# Side-chain changes in a minibinder against an HTH domain-containing protein

The target is an HTH domain-containing protein from Bacillota.

Target sequence: MRDEQLLAYLKGSCSGRKNRVGGTELERTLHVSGTDLRKLVNQLRRKTHPIASDRSGYFYATTAGEVYDTIRQLKRMAAGLEAAINGLERSMDRFREDEEAGHG

Starting binder sequence: SEEEERARFLVSKVEEHPEYIKLMKKVSKSEKKMFIKDLRKFLKDFALGGGWQESEEEFIKDFEDFLKKFKKKIKRLRAKQ

Co-folded model of the target and the binder:
Amino acid sequence: MRDEQLLAYLKGSCSGRKNRVGGTELERTLHVSGTDLRKLVNQLRRKTHPIASDRSGYFYATTAGEVYDTIRQLKRMAAGLEAAINGLERSMDRFREDEEAGHG
Amino acid sequence: SEEEERARFLVSKVEEHPEYIKLMKKVSKSEKKMFIKDLRKFLKDFALGGGWQESEEEFIKDFEDFLKKFKKKIKRLRAKQ
């Protein structure tokens, strides 16, 4: 399975924050697209593997703190996205009224 | 936080995208709701999969693929009406 190949690579070559690897390098090494890489990371995390990440790349966590940091970053990102999407949605409602009047 | 700033940046790239702007002028109120629901899922999947590592170029490429799929979806649904 492709996620097992990713797991083995991260455990073997990218253990701990100091050995993190960028997404582009993983794509090249494992012959996967960025979209597929994100799917594989999600699959491994659902299987409870401690796949950590930050701005610079991915690694196999060696401490609970590294996992906690990743969870905190992901939660903050998700919350930020939700707030921004809500703002976008509200702006669309106002703009549409002007567009409909323009057709009249 | 840096995460919140990154999130706002990504959504700003959606907001300014020419194909997004064109699409929003051509969709109904119900289709806009469907778009926002689908967009929410797309962006959350992006963030959970490691959205911090992704370049702006990679995000825009993925978003353009998302738009293409959404356009096909509404075309199909409109044909059923």
């Amino acid at each position: 399975m492709r996620d097992e190949q990713l797991l083995a690579y991260l455990k073997g070559s990218c253990s701990g924050r100091k050995n993190r690897v960028g997404g582009t390098e993983l794509e090249r090494t494992l012959h996967v697209s960025g979209t597929d890489l994100r799917k594989l990371v999600n699959q491994l995390r659902r299987k409870t593997h401690p796949i950590a990440s930050d701005r610079s790349g991915y690694f196999y966590a060696t401490t609970a703190g590294e996992v906690y940091d990743t969870i905190r970053q992901l939660k903050r990102m998700a919350a930020g996205l939700e707030a921004a999407i809500n703002g976008l949605e509200r702006s669309m409602d106002r703009f549409r009224e002007d567009e409909e009047a323009g057709h009249g | 936080s840096e995460e919140e700033e990154r999130a706002r940046f990504l959504v700003s790239k959606v907001e300014e995208h020419p194909e997004y702007i064109k699409l929003m002028k051509k969709v109904s109120k119900s289709e806009k709701k469907m778009f926002i629901k689908d967009l929410r899922k797309f962006l959350k999947d992006f963030a959970l999969g490691g959205g911090w590592q992704e370049s702006e170029e990679e995000f825009i490429k993925d978003f353009e693929d998302f738009l293409k799929k959404f356009k096909k979806k509404i075309k199909r649904l409109r044909a059923k009406q």

All structures and outcomes here come from computed models of the complex, and none is measured.

## Aspartate 45 to arginine and alanine 47 to serine

The binder bearing aspartate 45 to arginine and alanine 47 to serine is predicted to engage the target about as tightly as the running best, here the starting design. In binder helix 3, position 45 only grazes target Asn42 with either charge, and Ser47 rests against target Met77 as alanine does. These similar contacts may explain the tolerance. Neither change is kept.

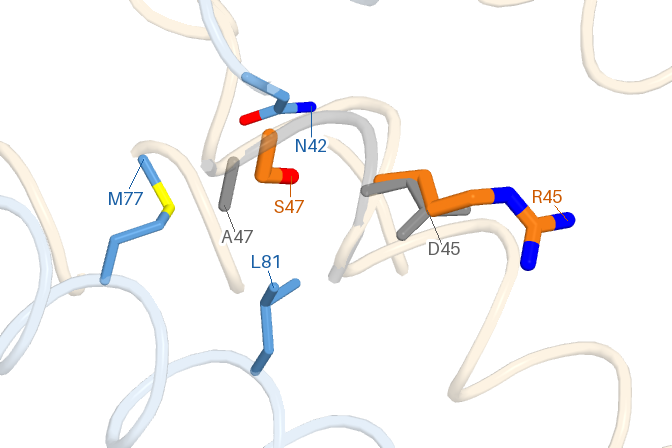
Aspartate 45 to arginine and alanine 47 to serine, with old side chains gray, new ones orange, and target Asn42, Met77 and Leu81 blue. Only one of the repeated predictions is pictured each time, with dashes for its possible hydrogen bonds; the text counts only contacts that most of the models share.

## Lysine 32 to serine and arginine 40 to asparagine

With lysine 32 to serine and arginine 40 to asparagine, predicted binding is on par with the running best, which stands. Ser32 gives up packing against target Met92 and Arg96 but removes a positive charge near that arginine. Asn40 still touches target Ile85, yet loses the salt bridges to Glu82 and Glu89 and the hydrogen bond to Asn86. Relief of repulsion may offset the lost attraction.

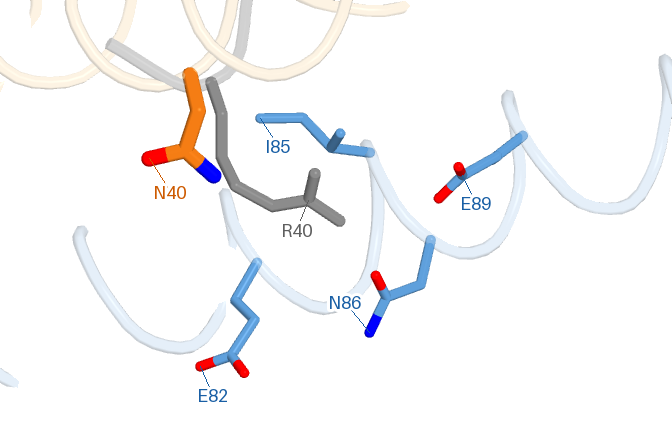
Arginine 40 to asparagine, with target Glu82, Ile85, Asn86 and Glu89.

## Valine 11 to tryptophan

Changing valine 11 to tryptophan is expected to be strongly detrimental to binding relative to the running best, and is dropped. Val11, in binder helix 1, lies against target Ala84 and Leu88. The variant cannot be placed reliably on the target, so its contacts are unknown, but the indole ring is plausibly too large for this space.

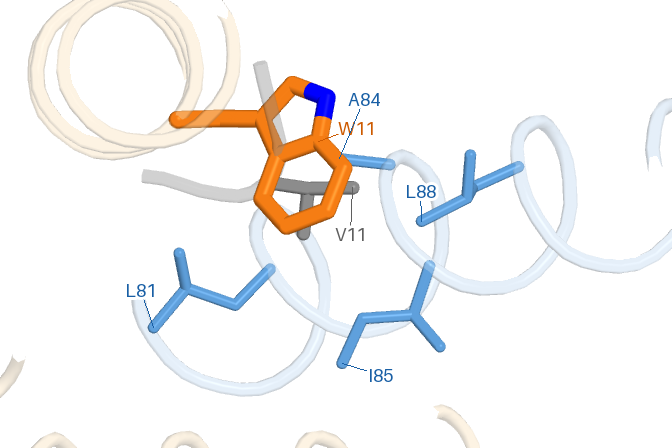
Valine 11 to tryptophan, with target Leu81, Ala84, Ile85 and Leu88.

## Aspartate 62 to alanine

The binder bearing aspartate 62 to alanine is modelled to hold the target about as tightly as the running best does. In binder helix 4, Asp62 forms a hydrogen bond to target Thr35 and a salt bridge to Arg38, whereas alanine hardly reaches Arg38. The contacts do not explain why this loss is tolerated. Asp62 stays.

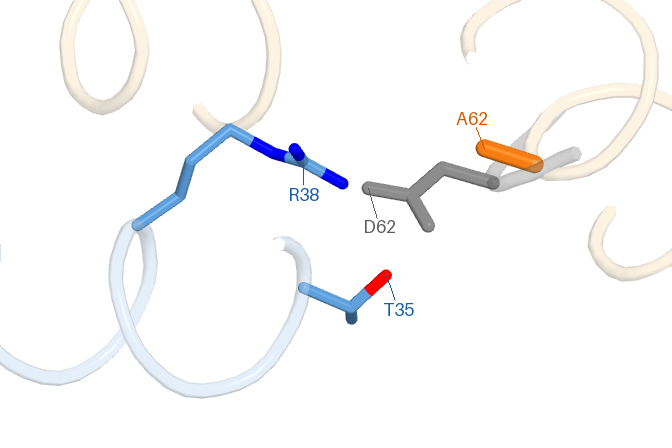
Aspartate 62 to alanine, with target Thr35 and Arg38.

## Isoleucine 36 to methionine

Isoleucine 36 to methionine gives a design with computed binding level with the running best. From binder helix 3, Ile36 contacts target Ile85, Glu89 and Met92. Methionine loses Ile85 but retains the others, suggesting that a hydrophobic side chain of similar size can serve here. Ile36 stays.

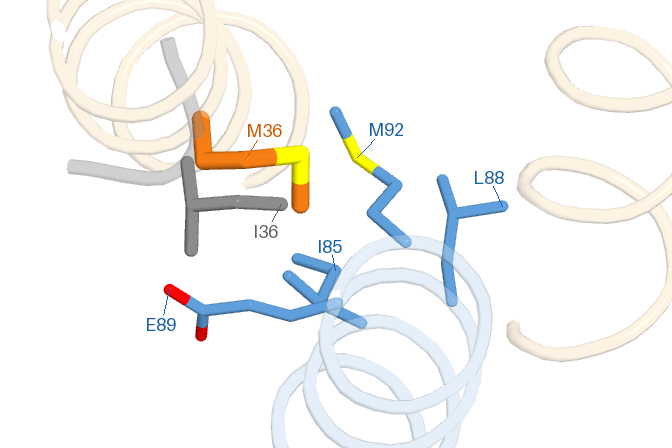
Isoleucine 36 to methionine, with target Ile85, Leu88, Glu89 and Met92.

## Alanine 7 to isoleucine and leucine 43 to serine

Together, alanine 7 to isoleucine and leucine 43 to serine are predicted to be detrimental to binding relative to the running best. In binder helix 1, Ala7 sits against target Gly80 and Leu81, while the branched isoleucine meets Met77 and Gly80. In helix 3, Leu43 covers target Leu81 and Ile85, but serine reaches only Leu81. Crowding at position 7, lost hydrophobic cover at position 43, or both could be responsible. The pair is dropped.

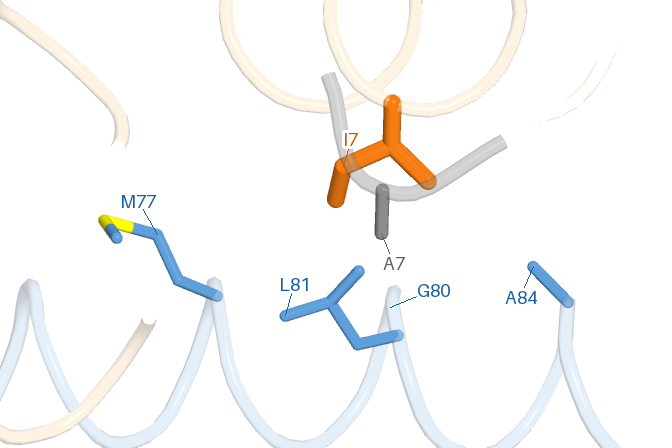
Alanine 7 to isoleucine, with target Met77, Gly80, Leu81 and Ala84.

## Alanine 7 to proline and glutamine 53 to glutamate

The binder bearing alanine 7 to proline and glutamine 53 to glutamate is expected to engage the target about as tightly as the running best. Compact Pro7 preserves the contacts with target Gly80 and Leu81 and adds Met77. In a binder loop, Gln53 skims target Asp54 through Tyr58, whereas Glu53 hydrogen-bonds to the backbone of target Gly23. The added contacts bring no net benefit, and neither change is kept.

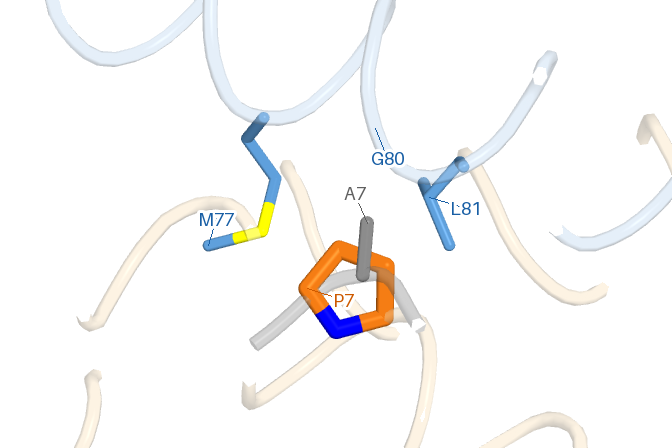
Alanine 7 to proline, with target Met77, Gly80 and Leu81.

## Glutamate 15 to alanine and glycine 49 to asparagine

With glutamate 15 to alanine and glycine 49 to asparagine, modelled binding roughly matches the running best, which stands. Shortening position 15 in binder helix 1 nearly removes its contact with target Leu88. Asn49, in helix 3, retains glycine's backbone hydrogen bond to target Tyr58 and adds packing against Arg38 and Asn42. The effects may be small or may cancel.

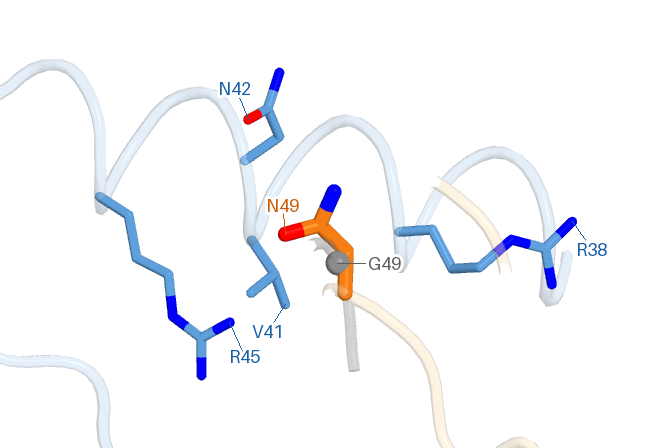
Glycine 49 to asparagine, with target Arg38, Val41, Asn42 and Arg45.

## Glutamate 2 to aspartate

Glutamate 2 to aspartate is predicted to be neutral for binding relative to the running best. Binder Glu2 only brushes target Arg55, while Asp2 forms a salt bridge with it. An ion pair so near the end of a chain may contribute little, since it competes with water and chain motion. Glu2 stays.

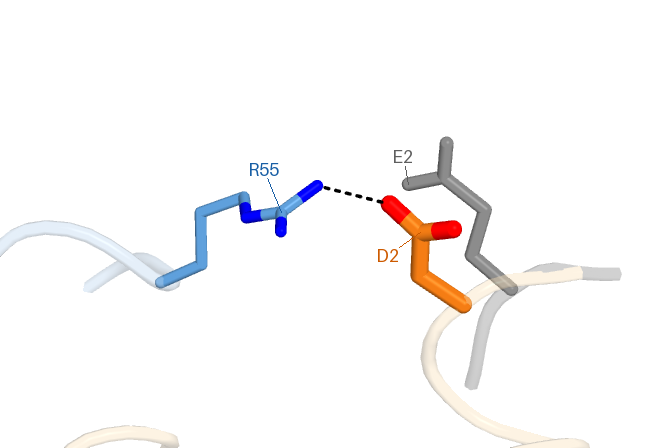
Glutamate 2 to aspartate, with target Arg55.

## Alanine 7 to lysine

The binder bearing alanine 7 to lysine is predicted to engage the target far less tightly than the running best does. Lysine keeps the contacts with target Gly80 and Leu81, adds Met77 and hydrogen-bonds to the Arg76 backbone, while binder Arg6 loses its hold on Met77. A long, charged side chain probably fits poorly against a close, nonpolar surface that accommodates alanine or proline. Ala7 stays.

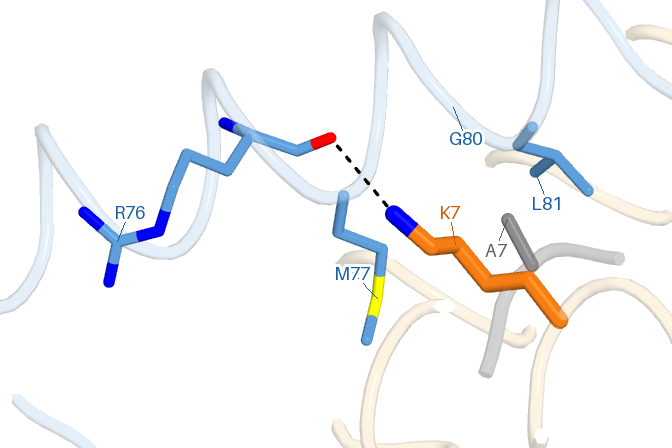
Alanine 7 to lysine, with target Arg76, Met77, Gly80 and Leu81.

## Glutamate 3 to valine

Glutamate 3 to valine leaves expected binding on par with the running best. Either side chain, projecting from binder helix 1, lies against target Gln73, Arg76 and Met77, so the negative charge appears dispensable despite the nearby arginine. The change is not kept.

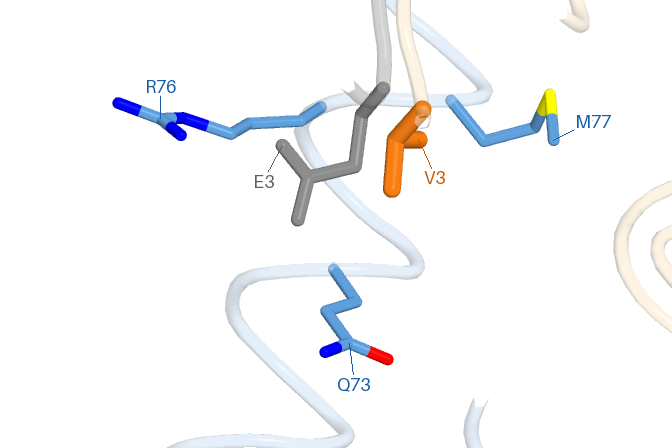
Glutamate 3 to valine, with target Gln73, Arg76 and Met77.

## Glycine 49 to asparagine and tryptophan 52 to tyrosine

Combining glycine 49 to asparagine with tryptophan 52 to tyrosine is computed to be neutral for binding relative to the running best. Asn49 again adds target Arg38 and Asn42 to its backbone bond with Tyr58. In the binder loop, Tyr52 retains tryptophan's contacts with target Arg55 and Met77 and adds Asp54, suggesting that a smaller aromatic ring can occupy this site. Neither change is kept.

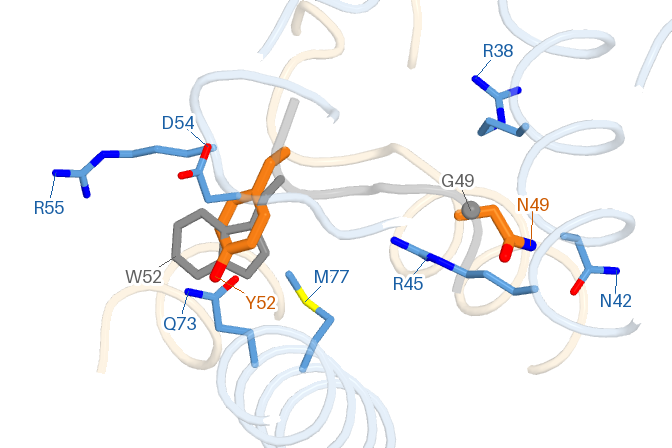
Glycine 49 to asparagine and tryptophan 52 to tyrosine, with target Arg38, Asn42, Asp54, Arg55 and Met77.

## Phenylalanine 46 to tyrosine

The binder bearing phenylalanine 46 to tyrosine is predicted to engage the target more tightly than the running best does. Both rings, in binder helix 3, lie against target Arg38, and elsewhere binder Met24 gains contact with target Phe95. The hydroxyl may suit the polar surroundings of arginine, although no new hydrogen bond appears. This design becomes the running best.

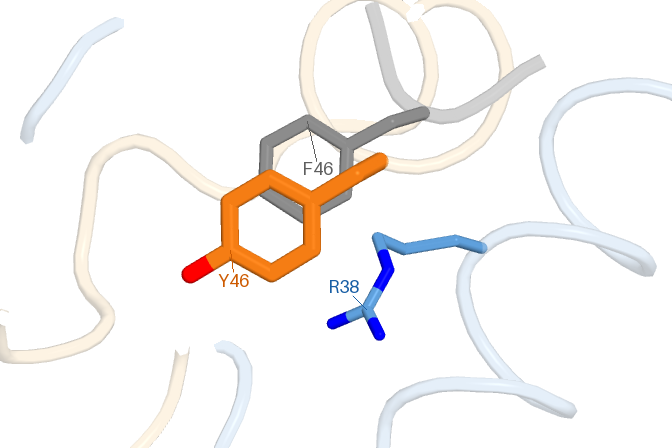
Phenylalanine 46 to tyrosine, with target Arg38.

## Glutamate 15 to alanine

With glutamate 15 to alanine, predicted binding is on par with the running best, which now carries Tyr46. Binder Glu15 leans on target Leu88, and alanine scarcely reaches it. Tested alone, the change suggests that this contact contributes little. Glu15 stays.

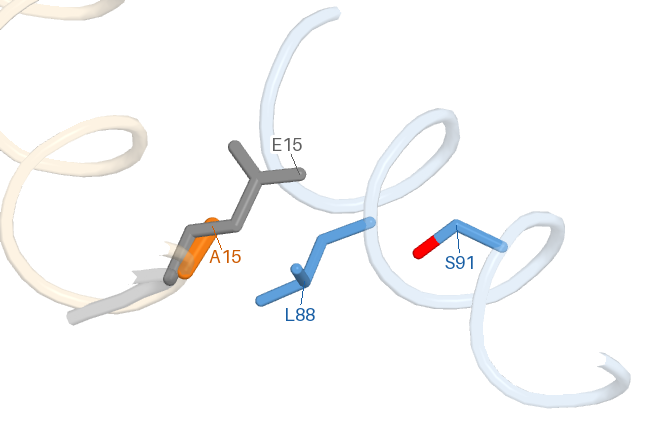
Glutamate 15 to alanine, with target Leu88 and Ser91.

## Glycine 49 to asparagine

Glycine 49 to asparagine alone is expected to be detrimental to binding relative to the running best. As before, Asn49 keeps the backbone bond to target Tyr58 and adds packing against Arg38 and Asn42, so the contacts do not explain the decline. Its earlier partners may have masked a cost, or it may sit less well beside binder Tyr46, which also touches Arg38. Gly49 stays.

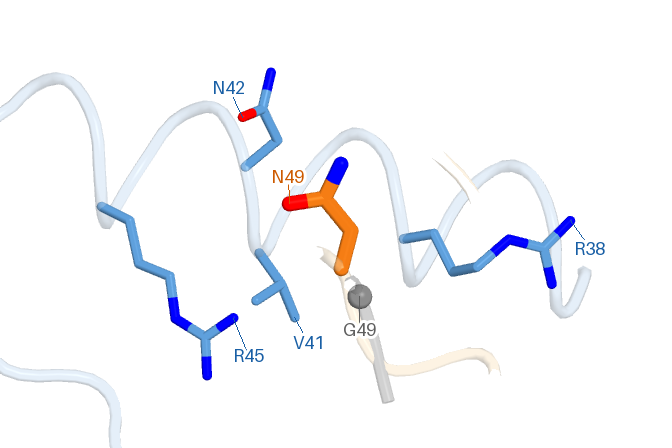
Glycine 49 to asparagine, with target Arg38, Val41, Asn42 and Arg45.

## Glutamate 15 to phenylalanine

The binder bearing glutamate 15 to phenylalanine is modelled to hold the target far less tightly than the running best does. Phe15 still contacts target Leu88, but binder Tyr20 loses that residue, and binder Met24 and Lys25 part from target Phe95. New contacts from binder Leu43 to target Leu81 and binder Gln53 to target Tyr58 do not compensate. Since alanine is tolerated here, the likely problem is a bulky ring displacing its neighbors. Glu15 stays.

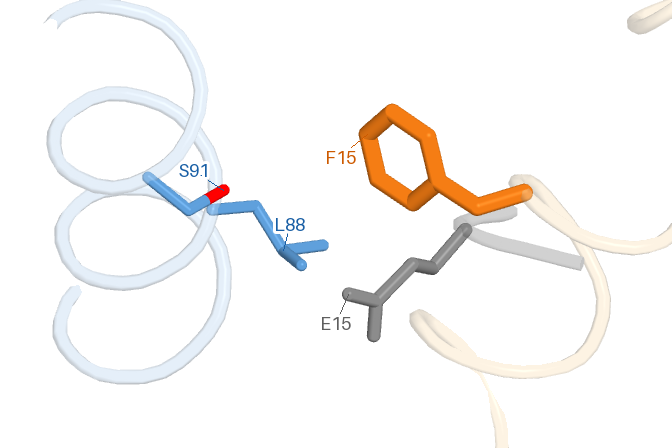
Glutamate 15 to phenylalanine, with target Leu88 and Ser91.

## Arginine 6 to tyrosine

With arginine 6 to tyrosine, predicted binding is far tighter than for the running best. Both side chains, in binder helix 1, contact target Met77, but an aromatic ring plausibly suits methionine better than a charged group does. Elsewhere, binder Gln53 gains a hydrogen bond to the backbone of target Gly23 and packing against Tyr58, while binder Gly50 loses its backbone bond to Tyr58. Tyr6 joins Tyr46 in the running best.

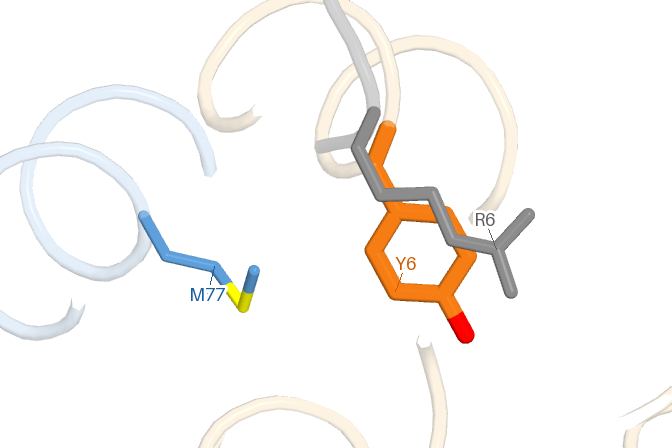
Arginine 6 to tyrosine, with target Met77.

## Tyrosine 20 to phenylalanine and glutamate 54 to serine

Together, tyrosine 20 to phenylalanine and glutamate 54 to serine are predicted to be beneficial for binding relative to the running best. In binder helix 2, Phe20 maintains contact with target Leu88 using a less polar ring. In the loop, Ser54 trades a salt bridge with target Arg38 for a hydrogen bond and removes a negative charge near target Glu27. However, binder Glu58 now lies near Glu27, and binder Met24 and Lys25 lose target Phe95. Either change could account for the gain, and both are kept.

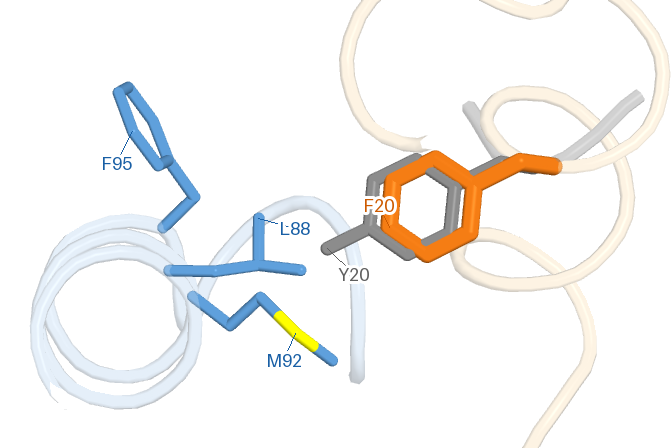
Tyrosine 20 to phenylalanine, with target Leu88, Met92 and Phe95.

## What the target asks of a binder

The best design overall carries Tyr6, Phe20, Tyr46 and Ser54, and is predicted to bind far more tightly than the starting design.

Final binder sequence: SEEEEYARFLVSKVEEHPEFIKLMKKVSKSEKKMFIKDLRKFLKDYALGGGWQSSEEEFIKDFEDFLKKFKKKIKRLRAKQ

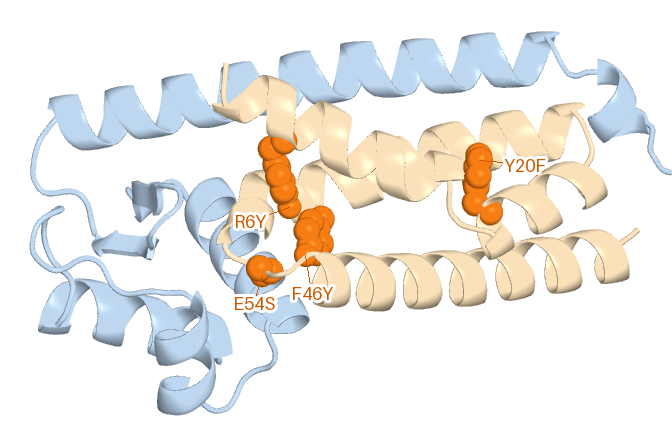
The whole final complex, with the target pale blue, the binder pale orange, and side chains that differ from the start as orange spheres.

The predictions favor a largely nonpolar face against the target helix that bears Met77 through Met92. On the binder, this means tyrosine at position 6 against target Met77, a compact residue at 7 against Gly80 and Leu81, and a modest hydrophobic side chain at 11 against Ala84 and Leu88. Binder Phe20, Met24, Ile36 and Leu43 extend this face.

Around target Arg38 and Tyr58, the predictions favor tyrosine at binder position 46 and glycine at 49. Serine at 54 is favored in combination with Phe20, though their separate contributions are unknown. Salt bridges appear less decisive, since designs that add one at binder position 2 or remove them at 40 or 62 are predicted to bind about as well as before.

The predictions most strongly disfavor lysine at binder position 7, tryptophan at 11 and phenylalanine at 15. They also disfavor Ile7 paired with Ser43, and Asn49 in the presence of Tyr46. Where the helices already meet closely, they point toward keeping side chains small, even when a larger one offers extra contacts.